# Shaping a nanobody against a PTS transporter subunit

The starting design is a 125-residue nanobody set against a mostly helical patch on the PTS transporter subunit EIIB from Fusobacterium. Every structure and binding effect here is a computer prediction, not a measurement.

Target sequence: MKFFKNLFSKLNTEKNLDLDTVGDDMLLVIAKEYIEALGGKENIKNIYSCSTRLRVCLKENKIEKDKLIEKGAKKIIDLDDFNYQIVIGEKAIKLEENINRYLR

Starting nanobody: QVQLVESGGGVVQTGDSLMLSCTVSGHTFGKYIVGWFRQTPRKQREFVAAIAPRFDFTIYGNSVKGRFTVSRDNAKNMVYLRMNSLKPEDTAVYFCAVSVSYGGSFSNPNSYDYWGQGTQVTVSS

Computed backbone of the complex, before any changes:
Amino acid sequence: MKFFKNLFSKLNTEKNLDLDTVGDDMLLVIAKEYIEALGGKENIKNIYSCSTRLRVCLKENKIEKDKLIEKGAKKIIDLDDFNYQIVIGEKAIKLEENINRYLR
Amino acid sequence: QVQLVESGGGVVQTGDSLMLSCTVSGHTFGKYIVGWFRQTPRKQREFVAAIAPRFDFTIYGNSVKGRFTVSRDNAKNMVYLRMNSLKPEDTAVYFCAVSVSYGGSFSNPNSYDYWGQGTQVTVSS
Repeated sequence: MKFFKNLFSKLNTEKNLDLDTVGDDMLLVIAKEYIEALGGKENIKNIYSCSTRLRVCLKENKIEKDKLIEKGAKKIIDLDDFNYQIVIGEKAIKLEENINRYLR
Repeated sequence: QVQLVESGGGVVQTGDSLMLSCTVSGHTFGKYIVGWFRQTPRKQREFVAAIAPRFDFTIYGNSVKGRFTVSRDNAKNMVYLRMNSLKPEDTAVYFCAVSVSYGGSFSNPNSYDYWGQGTQVTVSS
């Protein structure tokens, strides 16, 4: 009980999702969160993974960076107004696969 | 504190349909993942279905896919499990559970923070 309360208290102070804790099935819903934060399916020109990053080209600059960070992105790198790299970590490939499944 | 109350269990015949309800008390029902699990004596809890708070996202255990449907009514703080084409092997105590975060897996009971008392479903031959 006391150990769980301490763990529970630590979890309550963390605002951002740790993708290392997220199972494959929950990554399916995280992919939908990412699509929405990128401005919706129609705003994504293309998206793919490279190592630990998502590389995305948007049609319009509608990126909700705070939402991406909240849902486990570690960092967002602006290449220009429409091109971004999203640092994910080890889950990048699976997350990209899920996103592109929804886009097709 | 989050409290969950299942209802709608009972005794039915093979091939019947039944709908379970889970009433979830708490301040942020609309943010909770709600899962359904079932348990028979001498077995671990089996994942049945889950519904995420957004996108009408649902996921089902392989043994119930195509027969069971989970849905939620945020205005009433309720989640429903409609069970069609019931079989004797669906006989179990059914539990609803909530997870307050996306950490973990829909199908893992350890990912859920609060559990209901359970409701018995018995499917006769």

Numbering runs sequentially along each chain, without an antibody scheme. The binder's CDR2 loop covers target Val29 with Ala52, Phe55 and Phe57, while its Arg54 forms salt bridges with target Glu33 and Glu36. In CDR3, Tyr102 and Phe106 lie against target Met26 and Val29, Ser105 hydrogen-bonds to target Asp25, and Gly104 pairs with the target's backbone. Ile33 of CDR1 also touches target Met26.

Each step makes several swaps in the current lead, the best binder so far.

## Pro53Val and Asn108Asp

With Pro53Val and Asn108Asp, predicted binding is stronger, and this variant becomes the current lead. Neither position touches the target steadily, before or after, but the pose shifts. Binder Phe55 gains target Leu17, Met26 and Lys71, while binder Arg54 leaves its glutamates for target Glu70. Removing a proline may let CDR2 settle differently, though the two swaps cannot be separated.

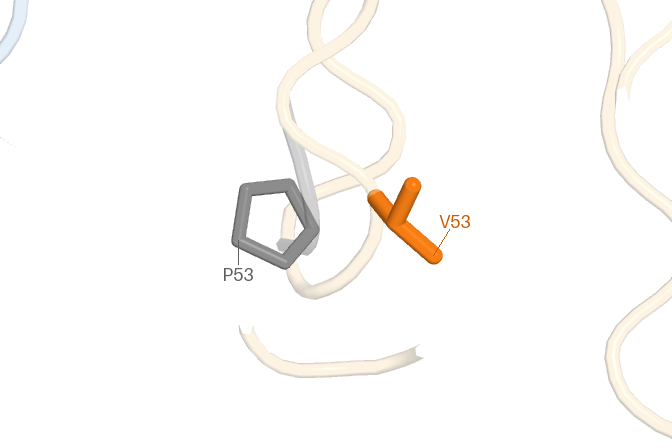
Pro53Val, with no target residue near enough to draw; close-ups show old side chains in gray, new ones in orange and target residues in blue. The close-ups each come from a single predicted structure, whose polar contacts are dashed; the discussion ignores those that don't recur across predictions.

## Arg54His, Phe57Ile and Tyr102His

The combination of Arg54His, Phe57Ile and Tyr102His is inferior by the score and is dropped. In a shifted pose, His54 hydrogen-bonds to target Glu36 but makes no salt bridge. Ile57 keeps phenylalanine's contacts with target Val29 and Lys32. His102 only grazes target Leu17, Val22 and Met26, where tyrosine sat firmly, so the smaller, more polar ring may cover this nonpolar patch poorly.

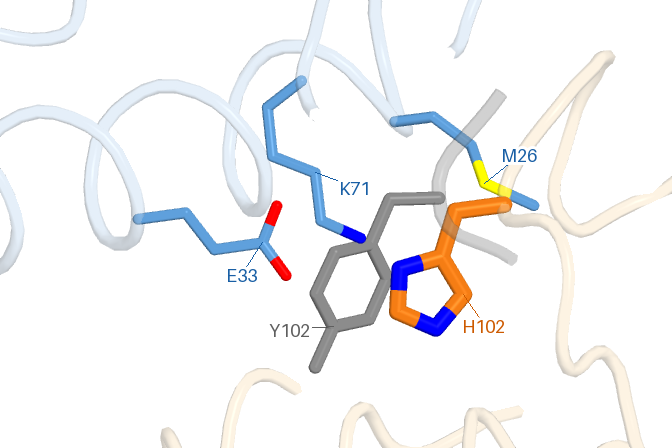
Tyr102His beside target Met26, Glu33 and Lys71.

## Phe55Arg and Tyr102Phe

Phe55Arg with Tyr102Phe is predicted to be severely damaging. The model finds no reliable placement, so the current lead stays. Phe102 loses only a hydroxyl, whereas Arg55 puts a charge where a ring lay against target Leu17, Met26 and Val29. That looks like the harsher change, but neither is tested alone.

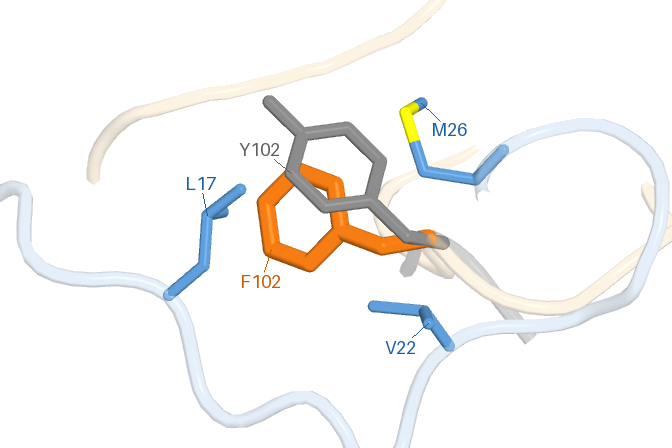
Tyr102Phe on the earlier pose, with target Leu17, Val22 and Met26.

## Phe57Arg and Gly104Glu

Carrying Phe57Arg and Gly104Glu, the binder is far less likely to bind, by the model, and is set aside with no dependable pose. Arg57 would bring positive charge toward target Lys32, and Glu104 negative charge toward target Asp25. Either repulsion could contribute.

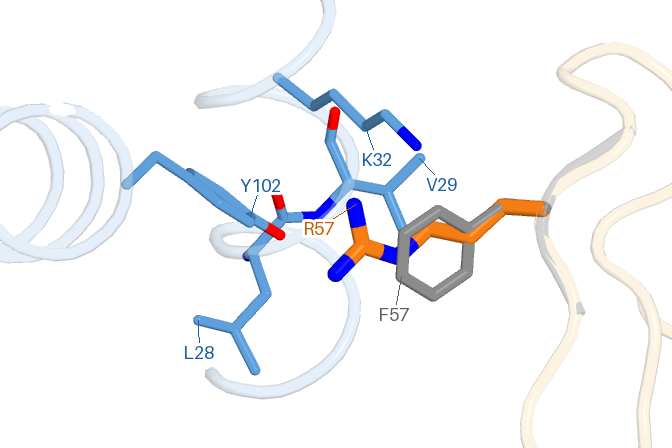
Phe57Arg on the earlier pose, with the target's Leu28, Val29, Lys32 and Tyr102.

## Ala52Tyr, Arg54Pro and Tyr102Gln

Together, Ala52Tyr, Arg54Pro and Tyr102Gln are computed to be highly unfavorable and are not kept. Tyr52 reaches target Val29 and Glu33, and Gln102 hydrogen-bonds to target Lys71. However, Pro54 makes no lasting contact, and the shifted pose takes binder Phe55 off target Leu17, Met26 and Val29. The new polar bonds apparently cannot repay these losses.

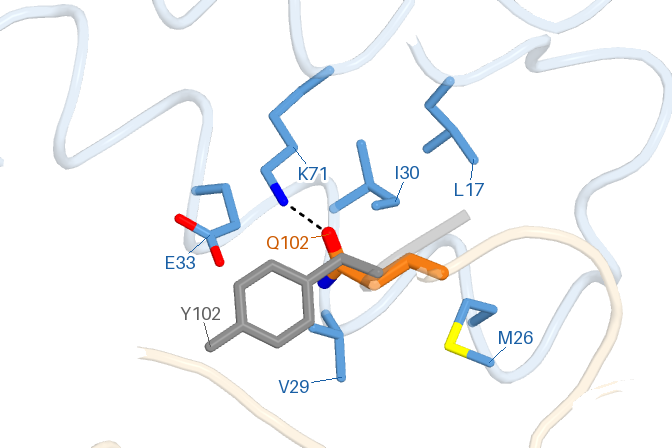
Tyr102Gln among target Leu17, Met26, Val29, Ile30, Glu33 and Lys71.

## Phe55Tyr and Phe57Tyr

Adding two hydroxyls through Phe55Tyr and Phe57Tyr makes predicted binding weaker, leaving the current lead in place. Tyr55 hydrogen-bonds to target Glu33, but Tyr57 loses target Lys32. As the pose moves, binder Tyr102 gives up target Leu17, Val22 and its backbone bond to Gly23. The cost may therefore lie partly away from the swaps.

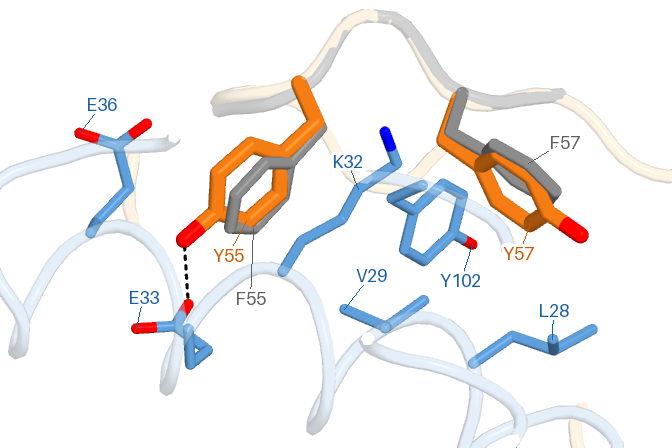
Phe55Tyr and Phe57Tyr near the target's Leu28, Val29, Lys32, Glu33, Glu36 and Tyr102.

## Arg54Asp and Gly104Leu

The variant with Arg54Asp and Gly104Leu is far inferior by the score, cannot be placed with confidence, and is discarded. Asp54 reverses the charge that paired with target Glu70. Leu104 adds bulk beside target Asp25, where the loop may need glycine's small size and flexibility.

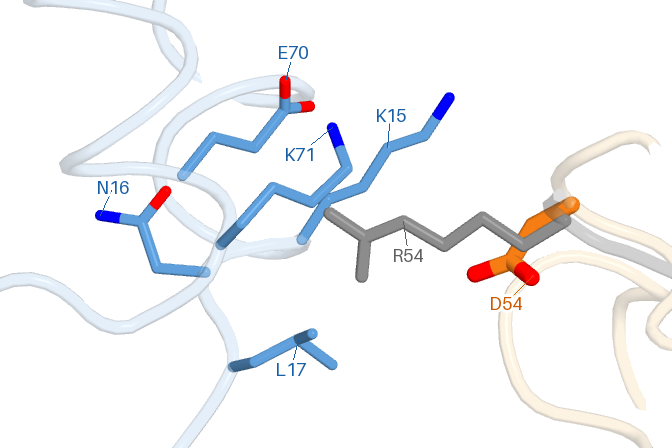
Arg54Asp on the earlier pose, with target Lys15, Asn16, Leu17, Glu70 and Lys71.

## Arg54Leu and Phe106His

Arg54Leu and Phe106His leave predicted binding much weaker and the pose uncertain, so neither is retained. Leucine cannot replace arginine's salt bridge. Histidine is more polar than the phenylalanine that rested on target Met26 and Val29, and plausibly suits that surface less well.

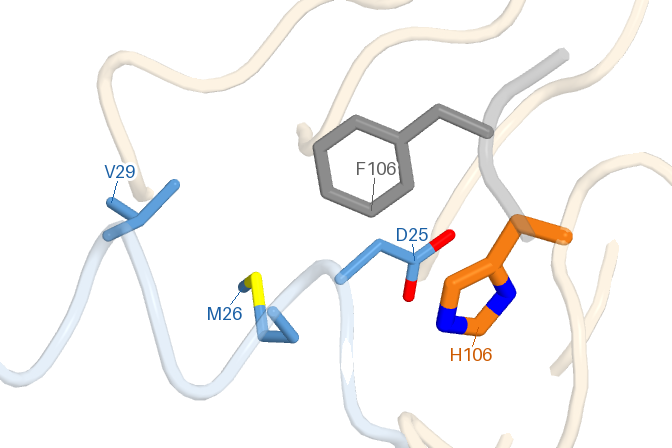
Phe106His next to target Asp25, Met26 and Val29.

## Arg54Asn, Tyr102Thr and Ser105Asn

A binder with Arg54Asn, Tyr102Thr and Ser105Asn is much less likely to bind, by the model. No convincing pose emerges, and the current lead stands. These swaps remove a charge pair with target Glu70, shrink the side chain covering target Leu17 and Met26, and alter a hydrogen-bond partner of target Asp25. Their shares of the loss are unknown.

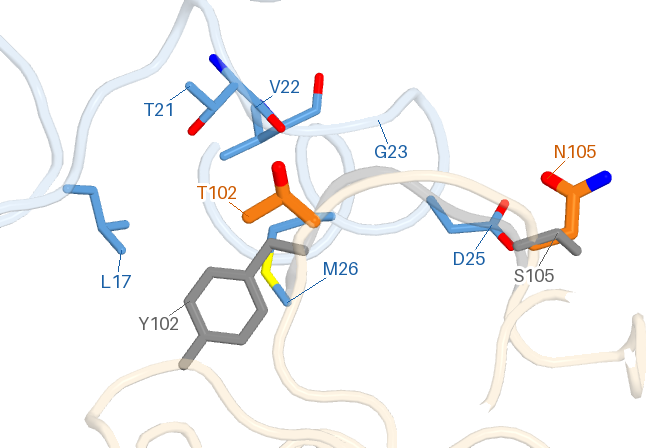
Tyr102Thr and Ser105Asn on the earlier pose, with target Leu17, Thr21, Val22, Gly23, Asp25 and Met26.

## Ala52Asp and Val100Thr

The pair Ala52Asp and Val100Thr is computed to be unfavorable and is left behind. Position 100 has no steady target contact either way. Ala52 only brushed target Met26, whereas Asp52 presses on target Val29 in a shifted pose. Placing a carboxylate against a nonpolar side chain probably costs hydration with little return.

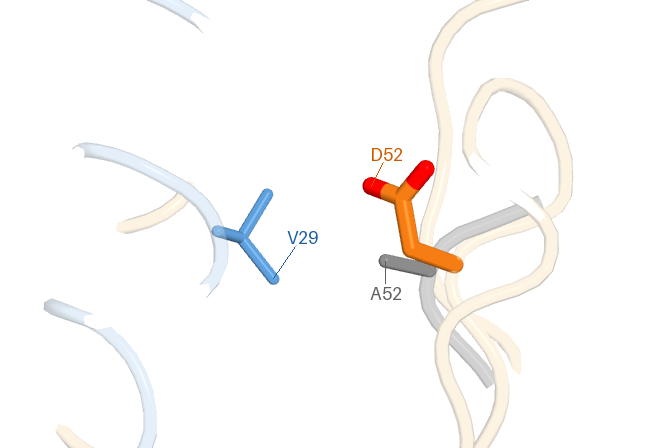
Ala52Asp against target Val29.

## Ile33Gln and Ser105Arg

Ile33Gln plus Ser105Arg is predicted to be very damaging, yields no trustworthy pose, and goes no further. Gln33 makes a nonpolar partner of target Met26 polar. Arg105 might seem a good match for target Asp25, but it may be too long for the spot where serine made its hydrogen bond.

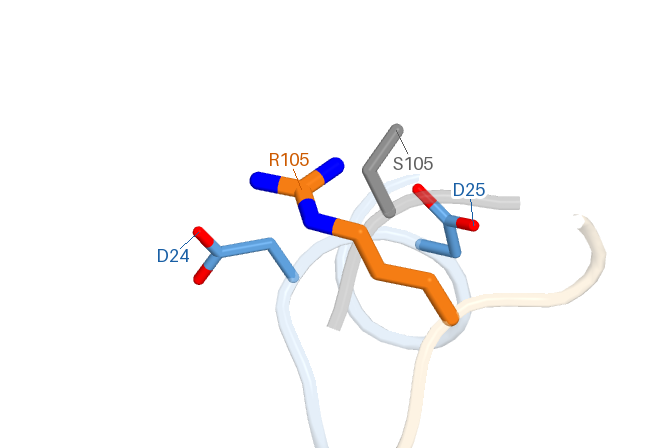
Ser105Arg near target Asp24 and Asp25.

## Arg54Tyr and Phe57Trp

With Arg54Tyr and Phe57Trp, the design is inferior by the score, so the current lead is unchanged. Tyr54 keeps a bond to the backbone of target Lys15 but loses the salt bridge. Trp57 spreads across target Met26, Val29, Ile30, Glu33 and Lys71, while binder Phe55 loses target Val29 and Glu33. The larger ring seems to displace its neighbor rather than simply add contact.

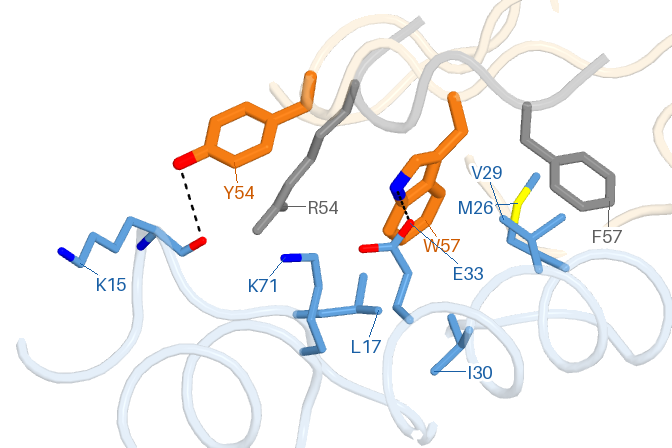
Phe57Trp and Arg54Tyr with target Lys15, Leu17, Met26, Val29, Ile30, Glu33 and Lys71.

## Gly30Ser, Phe57Ile and Phe106Met

Gly30Ser, Phe57Ile and Phe106Met are jointly predicted to be advantageous, and all three enter the current lead. Ser30 makes no steady contact. Ile57 adds target Leu28 to Val29 and Lys32, and Met106 preserves phenylalanine's contacts with target Asp25, Met26 and Val29. The pose shifts, leaving binder Phe55 against target Val29, Lys32, Glu33 and Glu36. Aliphatic side chains may fit this helix well, but Ile57 also appeared in an inferior variant, so the credit belongs to the set.

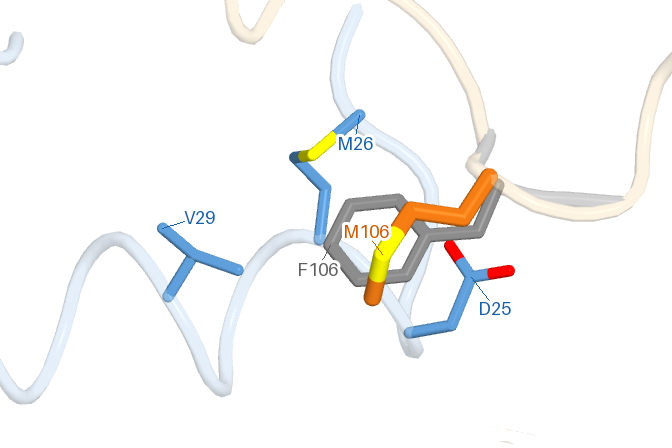
Phe106Met against target Asp25, Met26 and Val29.

## Thr28Ser and Phe55Tyr

The variant with Thr28Ser and Phe55Tyr is superior by the score and takes over as the current lead. Binder position 28 has no steady contact before or after. Tyr55 keeps the ring's packing and adds hydrogen bonds to target Glu33 and Glu36, a plausible source of the gain, although binder Tyr102 loses its own bond to that Glu33. Phe55Tyr fared differently alongside Phe57Tyr, which suggests that its value depends on its neighbors and the pose.

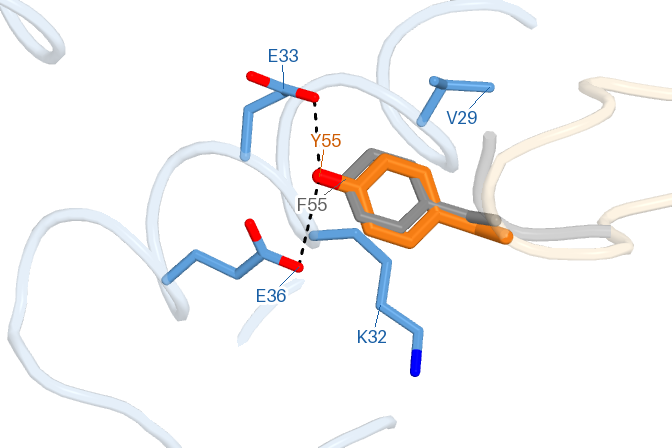
Phe55Tyr with target Val29, Lys32, Glu33 and Glu36.

## Val100Leu and Tyr102Trp

Predicted binding is weaker with Val100Leu and Tyr102Trp, and both are dropped. Leu100 stays out of steady contact, while Trp102 adds target Ile30 and Lys71 to tyrosine's partners. Elsewhere, binder Tyr55 and Ser107 lose hydrogen bonds to target Glu36 and Asp25, respectively, and binder Ile57 leaves target Leu28. The extra bulk may unsettle the rest of the interface.

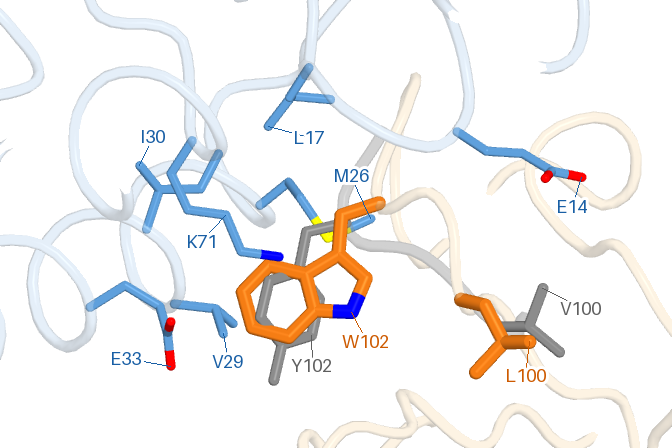
Tyr102Trp and Val100Leu with target Glu14, Leu17, Met26, Val29, Ile30, Glu33 and Lys71.

## Tyr55Arg and Met106Arg

Introducing Tyr55Arg and Met106Arg is computed to be strongly unfavorable. No credible pose remains, and the current lead holds. Acidic target residues lie near both positions, yet both old side chains also covered target Val29. Charge complementarity apparently does not substitute for that nonpolar packing.

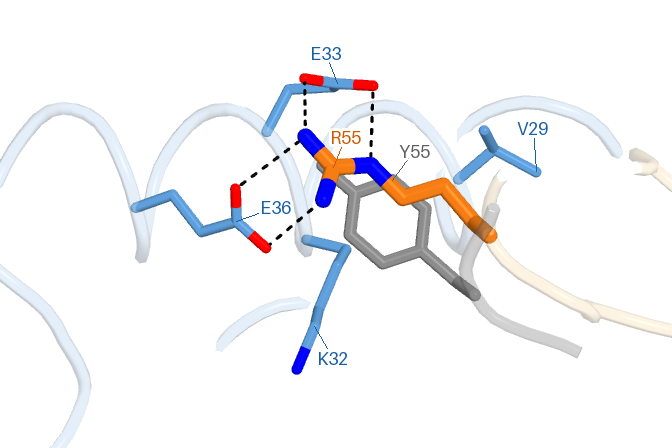
Tyr55Arg beside target Val29, Lys32, Glu33 and Glu36.

## Ile59Tyr and Tyr102Trp

Ile59Tyr with Tyr102Trp is far inferior by the score and is not adopted. Tyr59 extends from target Asp25 to Leu28, which binder Ile57 loses. Trp102 gains target Ile30 and Lys71 but gives up Leu17 and Met26, and binder Arg54 and Tyr55 both lose their bonds to target Glu36. Again, larger rings seem to cost established contacts.

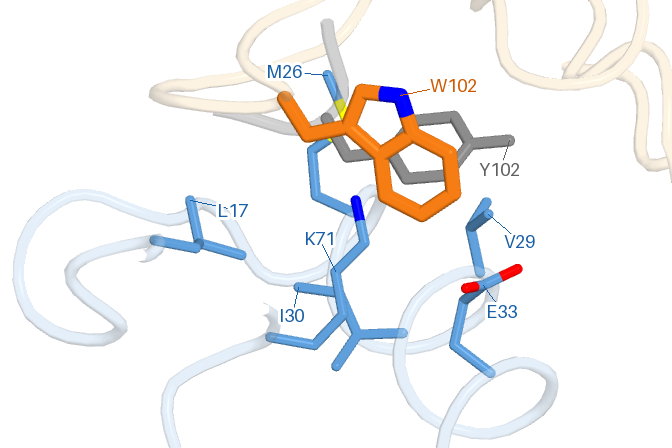
Tyr102Trp with target Leu17, Met26, Val29, Ile30, Glu33 and Lys71.

## Ile59Phe, Val100Asn and Met106Tyr

After Ile59Phe, Val100Asn and Met106Tyr, predicted binding is far weaker, so the current lead remains. Phe59 moves from target Asp25 to Val29, while Tyr106 loses that valine and the backbone hydrogen bond to target Asp25. The two rings may compete for space. Asn100 makes no steady contact, so contacts cannot explain any part it plays.

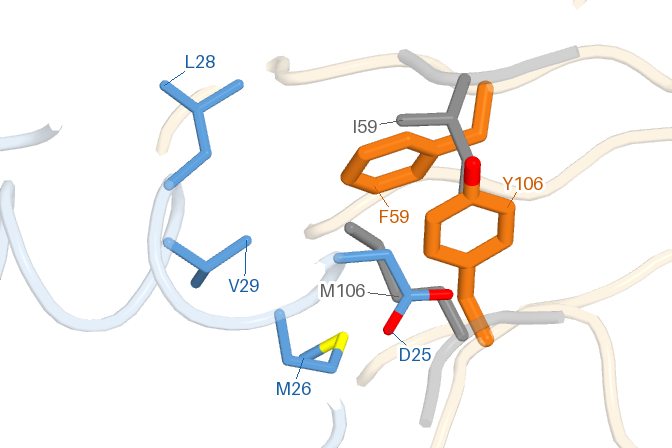
Met106Tyr and Ile59Phe near target Asp25, Met26, Leu28 and Val29.

## Arg54Phe, Ser101Glu and Ser105Leu

Arg54Phe, Ser101Glu and Ser105Leu make the binder far less likely to bind, by the model. It has no well-defined pose and is not kept. Phe54 cannot form the salt bridge to target Glu36, nor can the Leu105 side chain hydrogen-bond to target Asp25. Glu101 also adds charge near target Met26. Any of these could matter.

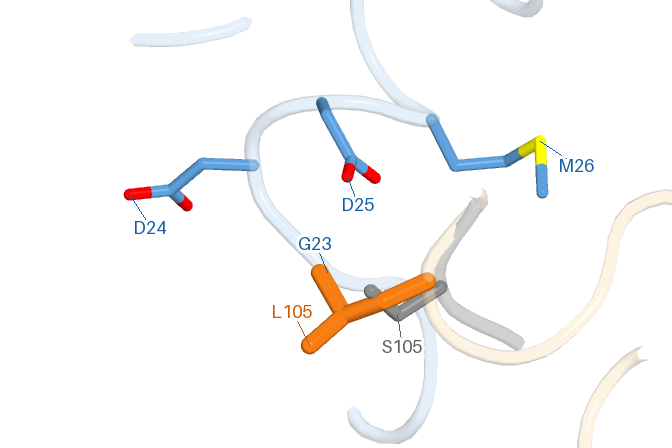
Ser105Leu beside target Gly23, Asp24, Asp25 and Met26.

## What the target asks of a binder

The best design overall carries Thr28Ser, Gly30Ser, Pro53Val, Phe55Tyr, Phe57Ile, Phe106Met and Asn108Asp. It is far superior to the start by the score, and its interface is predicted with confidence.

Final nanobody: QVQLVESGGGVVQTGDSLMLSCTVSGHSFSKYIVGWFRQTPRKQREFVAAIAVRYDITIYGNSVKGRFTVSRDNAKNMVYLRMNSLKPEDTAVYFCAVSVSYGGSMSDPNSYDYWGQGTQVTVSS

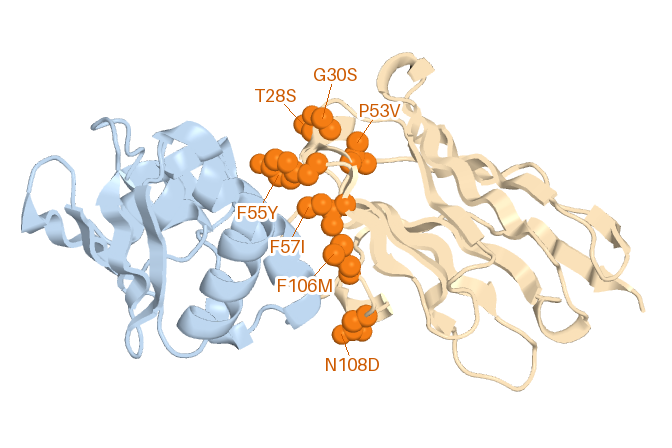
The final complex, with the target in pale blue, the binder in pale orange and side chains that differ from the start as orange spheres.

The predictions favor a nonpolar center with polar bonds at either end, although no swap was tested alone. Target Met26 and Val29 form that center. The binder covers it with a small Ala52, aliphatic Ile33, Ile57 and Met106, and the rings of Tyr55 and Tyr102.

At one end, target Glu33 and Glu36 accept hydrogen bonds from binder Tyr55, and Glu36 also pairs with the positive charge of binder Arg54. At the other, target Asp25 is held by binder Ser105, Ser107 and the CDR3 backbone, with Ile59 alongside, while binder Gly104 bonds to the backbone of target Gly23.

The predictions favor keeping the binder's Arg54, Tyr102, Gly104 and Ser105, since every variant replacing one of them fared worse. They argue against charged side chains over the nonpolar center, added bulk at binder positions 104 and 105, and larger rings at 57, 59 or 102 that gain contacts at their neighbors' expense.